# Substitutions in a minibinder against a RecQ-like helicase

The target was an ATP-dependent RecQ-like DNA helicase from Astrocoeniina, possibly a single domain of it.

Target sequence: MAVLEEAFDLVSSRFQISSLNDHQKEAIRSIIINNKDVLVKLPTGFGKSLIYQALPLVFDHVRKVTGHIVVVVSPLISLMDNQVKHLTSLGVTAVSISSQSVFDVSKVEKGGYSLVFGSPEAWTKNDCWRNMLNNAIYSSKLCTLAIDVAHVLRQWGTSQDSKRAAFRECYGHLHELRSLAPKVKKGEKSDC

Starting binder, 64 residues: SFIRNIAGREVLVIVKSEEEAEEEEEEEANEPPGSVAAIPRRNFRKYSRIIPPGVKILIVVHLN

The predicted pose of the binder on its target:
């Protein structure tokens, strides 16, 4: 498909790489062309984060409509903040609603960022952010929900250290905390 | 790569090679419920309830 290959070339240029690898292309093609959900299980170093970081550009180009949004669920605030910095330096608009830094809530709600990062709690336990995903803008512009199981050390032995605890908090049972009301969270705002 | 039905959704599963796809299929079949390997299934189920219809779910797992 010629338009998809053009999109891959645009991504390579924007992200300053020679080309996407076959796994990245397969995942992107499956999402936008074949309308399939995707699970990528690959070692660190295969560039899995680029898959979702590239999707707004690919959708914009292939669909000939700008403003596509990818929402990213990630457990590590520092990782999300680093990805936001990197994307911003490349001219890709990004924000983390779980960041320690102040951000423009209204711009997020109006679809002003191509990538919106947030912790599992931000997306599942904060009624305002959860409801935003179904507002008029996100109903038309949200193309993919990406869940990044980043930096989970599955190879831990029987360790009870902070890495094991963070893993359980983020991935093992965080979805079971539905009863907690939103409290002091990064990105809190008056209209949410 | 291979197709699976996960939490009522048709999902393309991408692994390094076809041989590893066969190993992953056997490993998934033997995983106990509630294990770390069950996390993608729970995430597909949880997040499909809170996003607009037609939005695709991408899960990336970083193996170390």
């Amino acid at each position: 498909m010629a338009v998809l290959e053009e999109a891959f070339d645009l991504v390579s240029s924007r992200f300053q790489i020679s080309s996407l690898n076959d796994h990245q292309k397969e995942a992107i093609r499956s999402i936008i062309i074949n309308n399939k959900d995707v699970l990528v299980k690959l070692p660190t170093g295969f560039g899995k984060s680029l898959i979702y970081q590239a999707l707004p550009l690919v959708f914009d180009h292939v669909r000939k409509v700008t403003g596509h949004i990818v929402v990213v669920v990630s457990p590590l605030i520092s990782l999300m903040d680093n990805q936001v910095k990197h994307l911003t330096s490349l001219g890709v608009t990004a924000v983390s609603i779980s960041s320690q830094s102040v951000f423009d809530v209204s711009k997020v709600e109006k679809g002003g960022y191509s990538l919106v990062f947030g912790s599992p709690e931000a997306w599942t336990k904060n009624d305002c952010w959860r409801n935003m995903l179904n507002n008029a803008i996100y109903s038309s512009k949200l193309c993919t929900l990406a869940i990044d199981v980043a930096h989970v050390l599955r190879q831990w032995g029987t360790s009870q250290d902070s890495k094991r605890a963070a893993f359980r908090e983020c991935y093992g049972h965080l979805h079971e905390l539905r009863s907690l009301a939103p409290k002091v969270k990064k990105g809190e705002k008056s209209d949410c | 790569s291979f197709i699976r039905n996960i939490a009522g959704r048709e999902v393309l599963v991408i692994v390094k090679s076809e041989e590893e796809a066969e190993e992953e299929e056997e490993e998934e079949a033997n995983e106990p419920p509630g294990s770390v390997a069950a996390i993608p299934r729970r995430n597909f189920r949880k997040y499909s309830r809170i996003i607009p219809p037609g939005v695709k779910i991408l899960i990336v797992v970083h193996l170390n």

The site centred on two target strands, Asp37–Leu42 and Thr144–Asp148, flanked by helices and loops. The binder's third strand paired with both, its second strand ran along the other side of the first of these, and its second helix lay against a largely hydrophobic surface.

All structures and binding outcomes here were computed, not measured. Each step modified the reference, meaning the best design so far. Substitutions always refer to the binder.

## Step 1

With Val11→Arg + Glu28→Ala + Tyr47→Ile + Leu63→Tyr, predicted association deteriorated sharply. No reliable pose emerged. Val11 had rested on target Asp37, Val38 and Leu39, and Tyr47 on target Val73, Leu145 and Ile147. Disturbing these mostly greasy contacts may have mattered, as might removing Glu28's salt bridge to target Lys41.

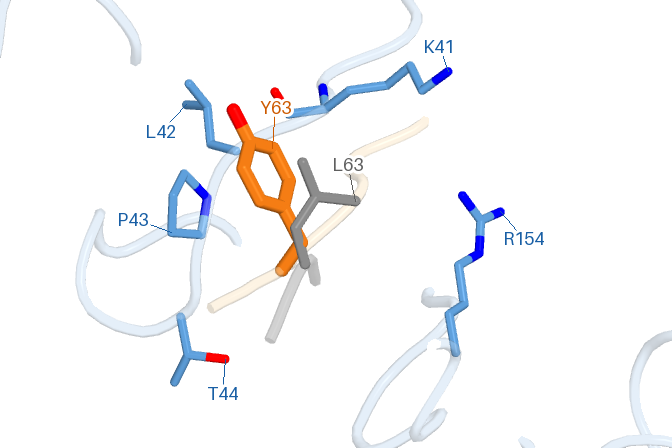
Leu63→Tyr laid onto the earlier pose near target Lys41, Leu42 and Thr44, with the old side chain gray, the new one orange and target residues blue. Here and below, any dashes link polar atoms that lie close in one sampled model; the text goes by what most predictions agree on, which may be fewer bonds.

## Step 2

Val15→Phe + Pro40→Ser + Lys56→Ile + Val60→Ser greatly diminished modelled binding. The pose changed: Ile56 occupied Val60's former place against target Val40, Lys48 and Asp148, while Ser60 moved to target Asn35. Swapping the polar and hydrophobic character of these positions plausibly favored a different strand alignment.

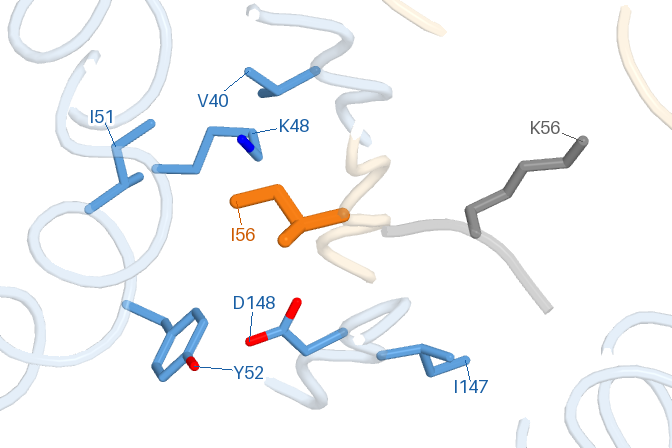
Lys56→Ile near target Val40, Lys48 and Asp148, with the old binder laid onto the new pose.

## Step 3

The predicted effect of Ser1→Phe + Arg9→Gln + Leu12→Lys + Arg42→Lys was a large drop in target engagement. The complex could not be modelled with confidence. Phenylalanine lacks the hydroxyl Ser1 could offer target Glu26, and glutamine cannot keep Arg9's salt bridge to target Asp37, but neither change was isolated.

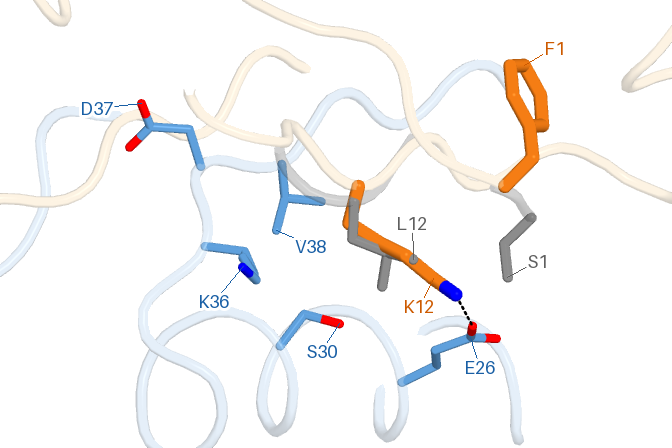
Leu12→Lys and Ser1→Phe, with target Glu26, Ser30 and Asp37.

## Step 4

The takeaway for Lys16→Glu + Phe44→Trp + Lys46→Ile was that computed binding deteriorated. The bulkier Trp44 left target Asp37 for Ile147, His173 and Leu177, perhaps driving the accompanying shift in pose. Arg9 lost its salt bridge, while Glu16 still lay against target Pro43 and Phe46.

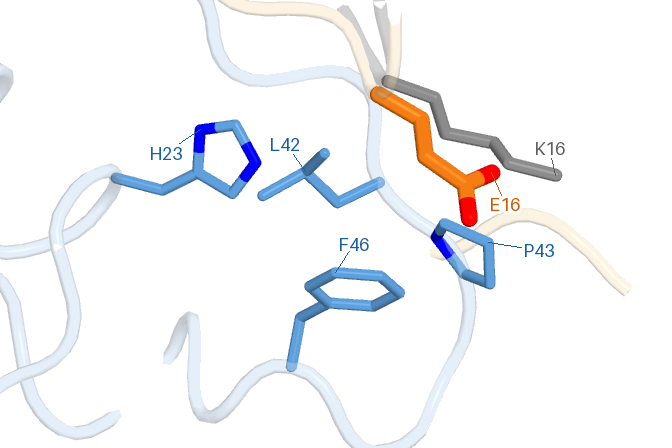
Lys16→Glu near target Pro43 and Phe46, with the old binder laid onto the new pose.

## Step 5

There was reason to expect weaker binding from Glu10→Gln + Leu58→Phe + Ile59→Val. Gln10 gave up a salt bridge to target Lys36, and the binder's tail lost hydrogen bonds to target Thr44. Both third-strand positions kept their backbone pairing, although a rigid ring may have crowded the pocket around target Ile31, Val38 and Tyr52.

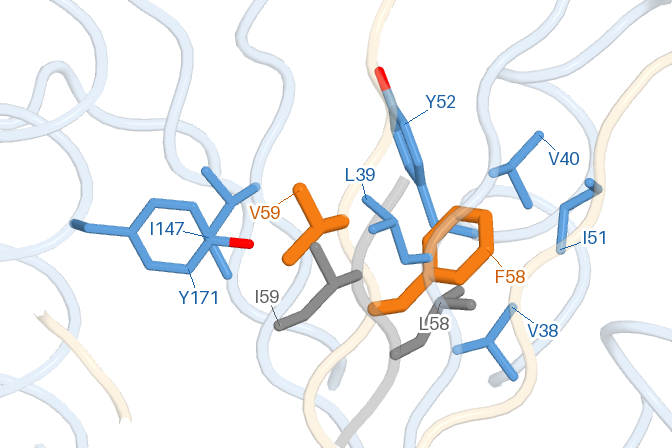
Leu58→Phe and Ile59→Val among target Val38, Leu39, Tyr52 and Ile147.

## Step 6

Leu12→Glu + Lys16→Glu + Leu63→Ala strengthened predicted binding, and this design became the reference. Glu12 kept its strand pairing and hydrogen-bonded to target Ser30, despite the like charge of nearby target Glu26. Glu16 added a backbone hydrogen bond with target His23. Ala63 held on to target Leu42 but released Lys41 and Thr44. The new polar contacts may have helped, though credit could not be divided.

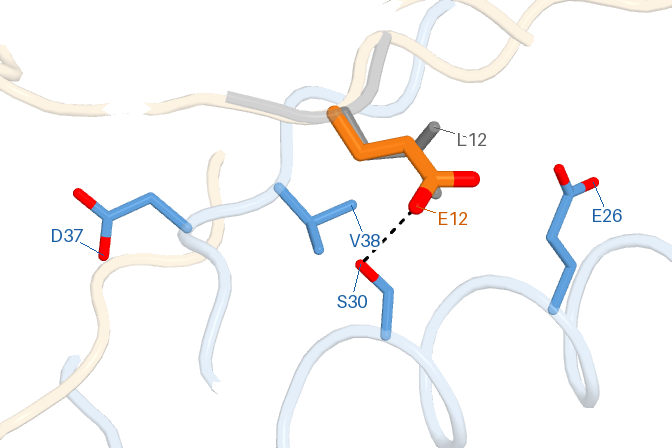
Leu12→Glu beside target Glu26 and Ser30.

## Step 7

With Asn5→Arg + Pro40→Val + Lys46→Glu + Lys56→Arg, modelled association improved, and all four were carried forward. Arg56 retained lysine's backbone pairing with target Cys143 and Leu145 and added a salt bridge to target Asp37. Val40 and Glu46 kept their predecessors' partners, target Leu39 and Thr124, and Arg5 made no lasting contact. Removing a helical proline might also have steadied the binder.

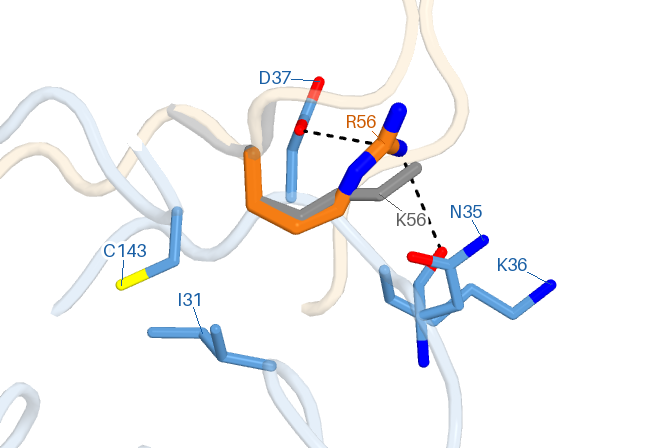
Lys56→Arg near target Asn35, Lys36 and Asp37.

## Step 8

Glu12→Gln + Asn43→Leu + Ile51→Val + Val60→Leu left computed binding essentially unaffected. Leu43 extended from target Ile147 to Tyr171 and Leu174, Leu60 reached target Tyr52, and Val51 stayed on target Leu145. Gln12 removed the charge repulsion but lost the hydrogen bond to target Ser30. The extra hydrophobic contact brought no net gain, so the reference stood.

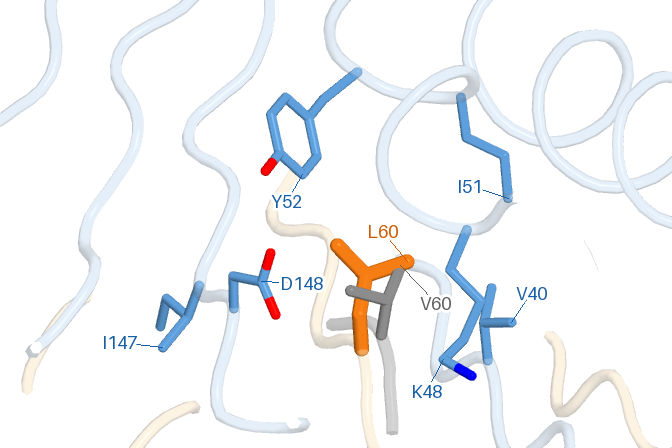
Val60→Leu among target Val40, Lys48, Tyr52 and Asp148.

## Step 9

Under Glu10→Gln + Glu16→Val + Leu58→Met + His62→Ile, predicted engagement was comparable to the reference. Flexible Met58 kept the strand pairing while touching fewer pocket residues. Ile62 traded hydrogen bonds to target Thr44 and Lys48 for packing against target Ala150 and Arg154. Gln10 was tolerated here, pointing suspicion in step 5 toward positions 58 and 59.

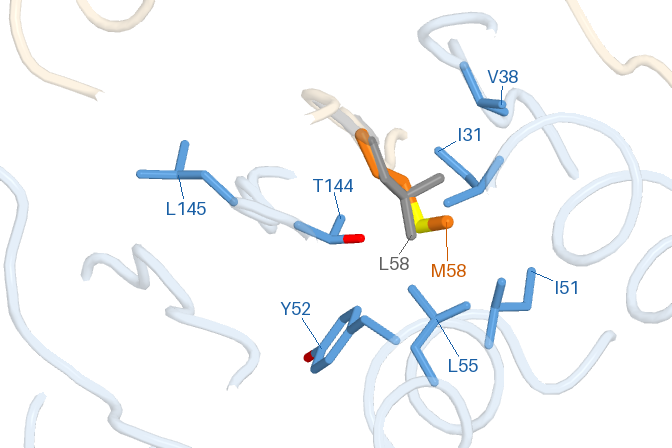
Leu58→Met near target Ile31, Val38 and Ile51.

## Step 10

The takeaway for Glu12→Gln + Glu16→Gly + Asn43→Leu + Val60→Leu was that modelled binding held steady. Both leucines again widened their contacts. Gly16 lost the packing against target Pro43 and Phe46, suggesting that this loop contact contributed little.

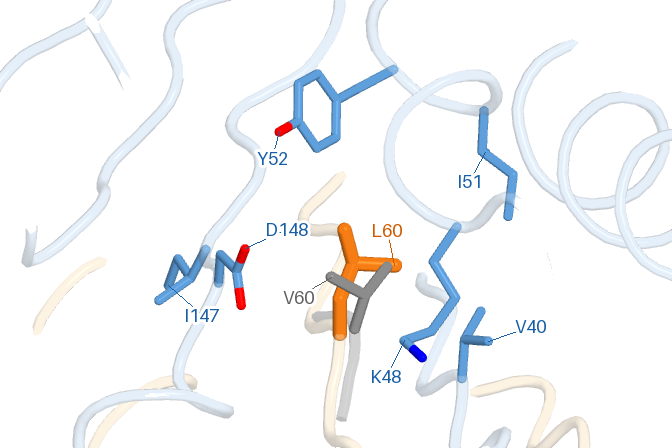
Val60→Leu with target Val40, Lys48 and Tyr52.

## Step 11

Glu10→Arg + Glu26→Ala + Ile51→Val was expected to make binding neither stronger nor weaker. Arg10 turned the salt bridge with target Lys36 into a like-charge encounter, apparently at little cost. Binder position 26 stayed clear of the target, and the shorter Val51 still covered target Leu145.

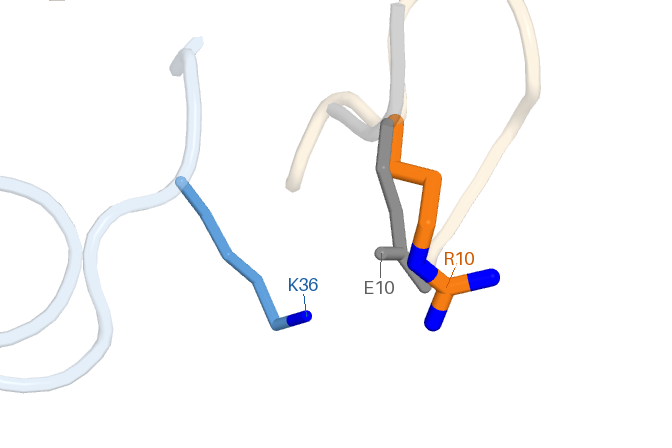
Glu10→Arg beside target Lys36.

## Step 12

Arg9→Leu + Glu10→Ile + Glu24→Asn + Asn43→Leu weakened predicted binding. Leu9 abandoned target Asp37 for His23, Leu42 and Pro43, and Val11 lost target Asp37 and Val38, as though the second strand had slid. Asn24 also dropped the salt bridge to target Lys41. Leu43 had been tolerated before, making the lost charges likelier causes.

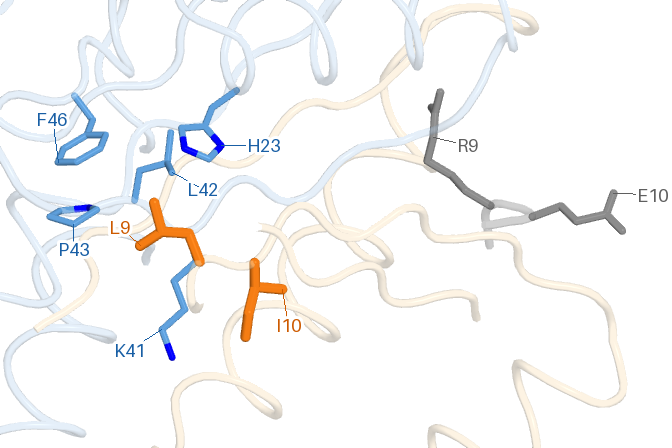
Glu10→Ile and Arg9→Leu near target His23, Leu42 and Pro43, with the old binder laid onto the new pose.

## Step 13

With Glu10→Arg + Ser17→Asn + Glu31→Ala, computed association seemed to hold. Arg10 merely grazed target Asp37, again suggesting that Glu10's salt bridge was dispensable. Binder loop positions 17 and 31 had no stable partner before or after.

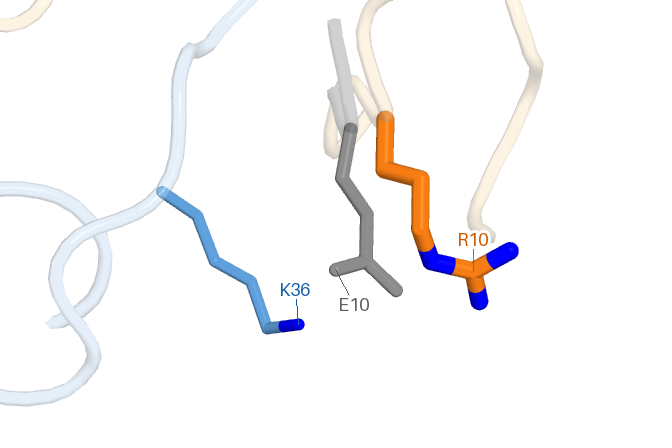
Glu10→Arg with target Lys36.

## Step 14

Ser1→Gln + Val11→Met + Val36→Pro + Ile51→Glu severely diminished modelled binding. No trustworthy pose was found. Glu51 put a charge where isoleucine had met target Leu145, Pro36 could have distorted the helix beside target Leu153, and Met11 replaced a strand-favoring branched residue. Any of these might have contributed.

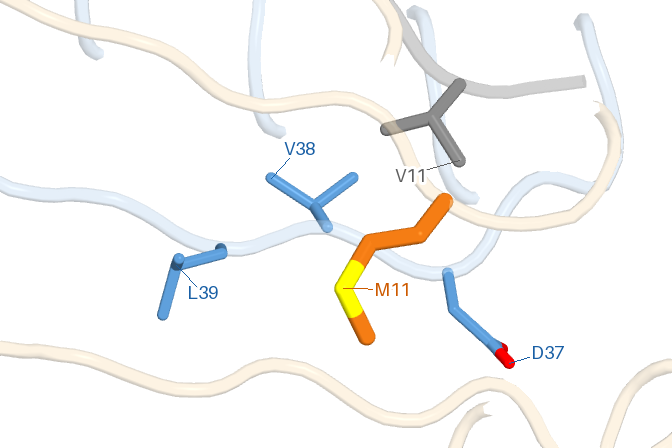
Val11→Met near target Asp37, Val38 and Leu39.

## Step 15

The effect of Glu12→Leu + Glu16→Ala + Arg56→Lys on predicted engagement was negligible. Leu12 rested on target Glu26 and Ser30, while Ala16 only brushed the target. Lys56 kept its backbone pairing but lacked the salt bridge to target Asp37, so that bridge alone seemed unlikely to explain step 7.

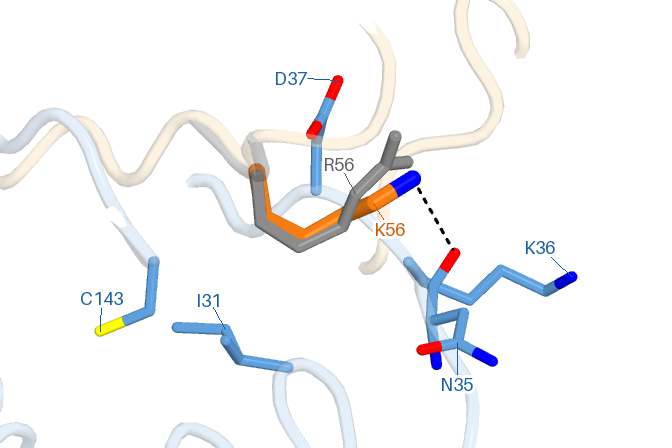
Arg56→Lys near target Ile31, Asn35 and Asp37.

## Step 16

The takeaway for Glu12→Leu + Glu16→Lys + Arg56→Lys was that computed binding stayed level. Only position 16 differed from step 15, and restoring its packing against target Pro43 and Phe46 made no evident difference. All three residues had reverted to their starting identities, leaving the earlier gains poorly explained by their contacts.

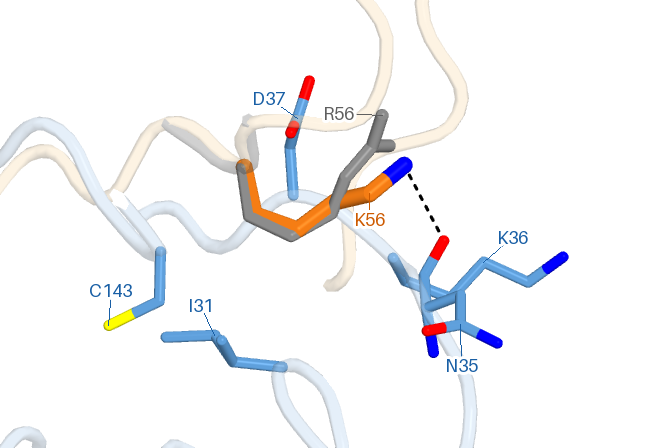
Arg56→Lys with target Asn35, Lys36 and Asp37.

## Step 17

There was reason to expect far weaker binding from Ile14→Asn + Glu24→Ala + Val40→Ala + Tyr47→Leu. Asn14 kept its backbone pairing but lost isoleucine's packing against target His23, Glu26, Ala27 and Val38, a plausible major cost. Ala24 lost the salt bridge to target Lys41, and Ala40 moved from target Leu39 to Val149. Leu47 retained tyrosine's partners.

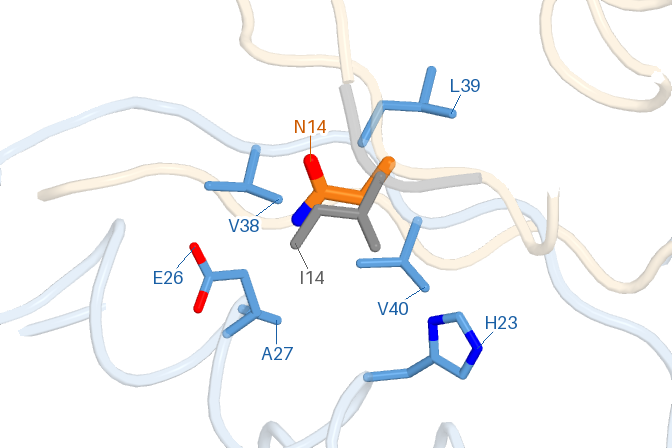
Ile14→Asn among target His23, Glu26, Ala27 and Val38.

## Step 18

Glu10→Asn + Tyr47→Phe + Val55→Ala + Ala63→Leu preserved predicted binding. Phe47 still met target Val73, Thr124, Leu145 and Ile147, suggesting that the hydroxyl was unnecessary. Ala55 kept target Leu142 but lost Thr144, while Leu63 regained target Lys41 and Thr44 without net benefit.

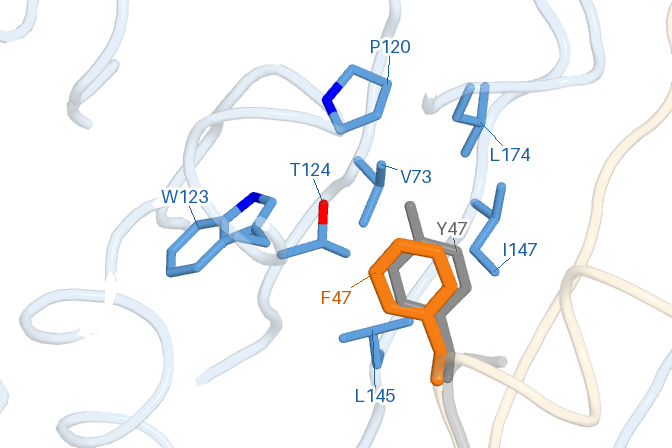
Tyr47→Phe among target Val73, Thr124, Leu145 and Ile147.

## The best design and the target's preferences

The step 7 design was best overall, with a confidently modelled interface and far better predicted binding than the start. It carried Asn5→Arg + Leu12→Glu + Lys16→Glu + Pro40→Val + Lys46→Glu + Lys56→Arg + Leu63→Ala.

Final sequence: SFIRRIAGREVEVIVESEEEAEEEEEEEANEPPGSVAAIVRRNFREYSRIIPPGVRILIVVHAN

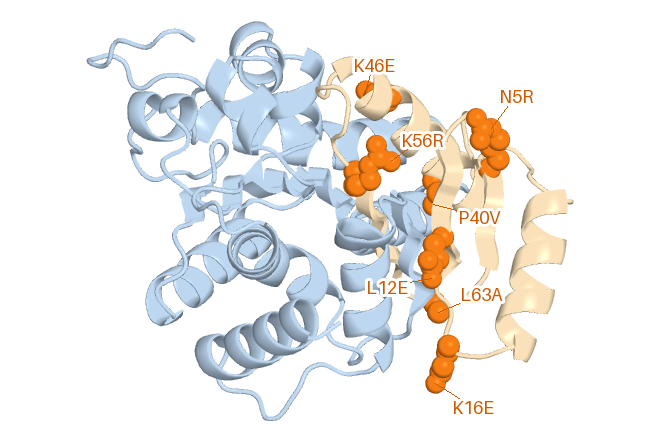
The final complex, with the target pale blue, the binder pale orange and side chains differing from the start as orange spheres.

The predictions favored an interface built on backbone pairing, with binder residues 56–63 between the two target strands and residues 10–14 alongside target Asp37–Lys41. Hydrophobic side chains supported it: Val11, Ile14 and Ile59, leucine or methionine at 58, and valine or leucine at 60. Against the target's Leu145 patch, they favored an aromatic at binder position 47 and isoleucine or valine at 51.

Around that core, the better models kept Ser1 near target Glu26, Arg9 at target Asp37, Glu24 at target Lys41, and arginine or lysine at 56. Binder positions 10, 12, 16, 43 and 62 were permissive.

The predictions disfavored sets that put polar residues at binder positions 11, 14, 51 or 60, hydrophobic ones at 9 or 56, larger rings at 44, 58 or 63, or proline at 36. Because substitutions always came in groups, each of these preferences remained an inference.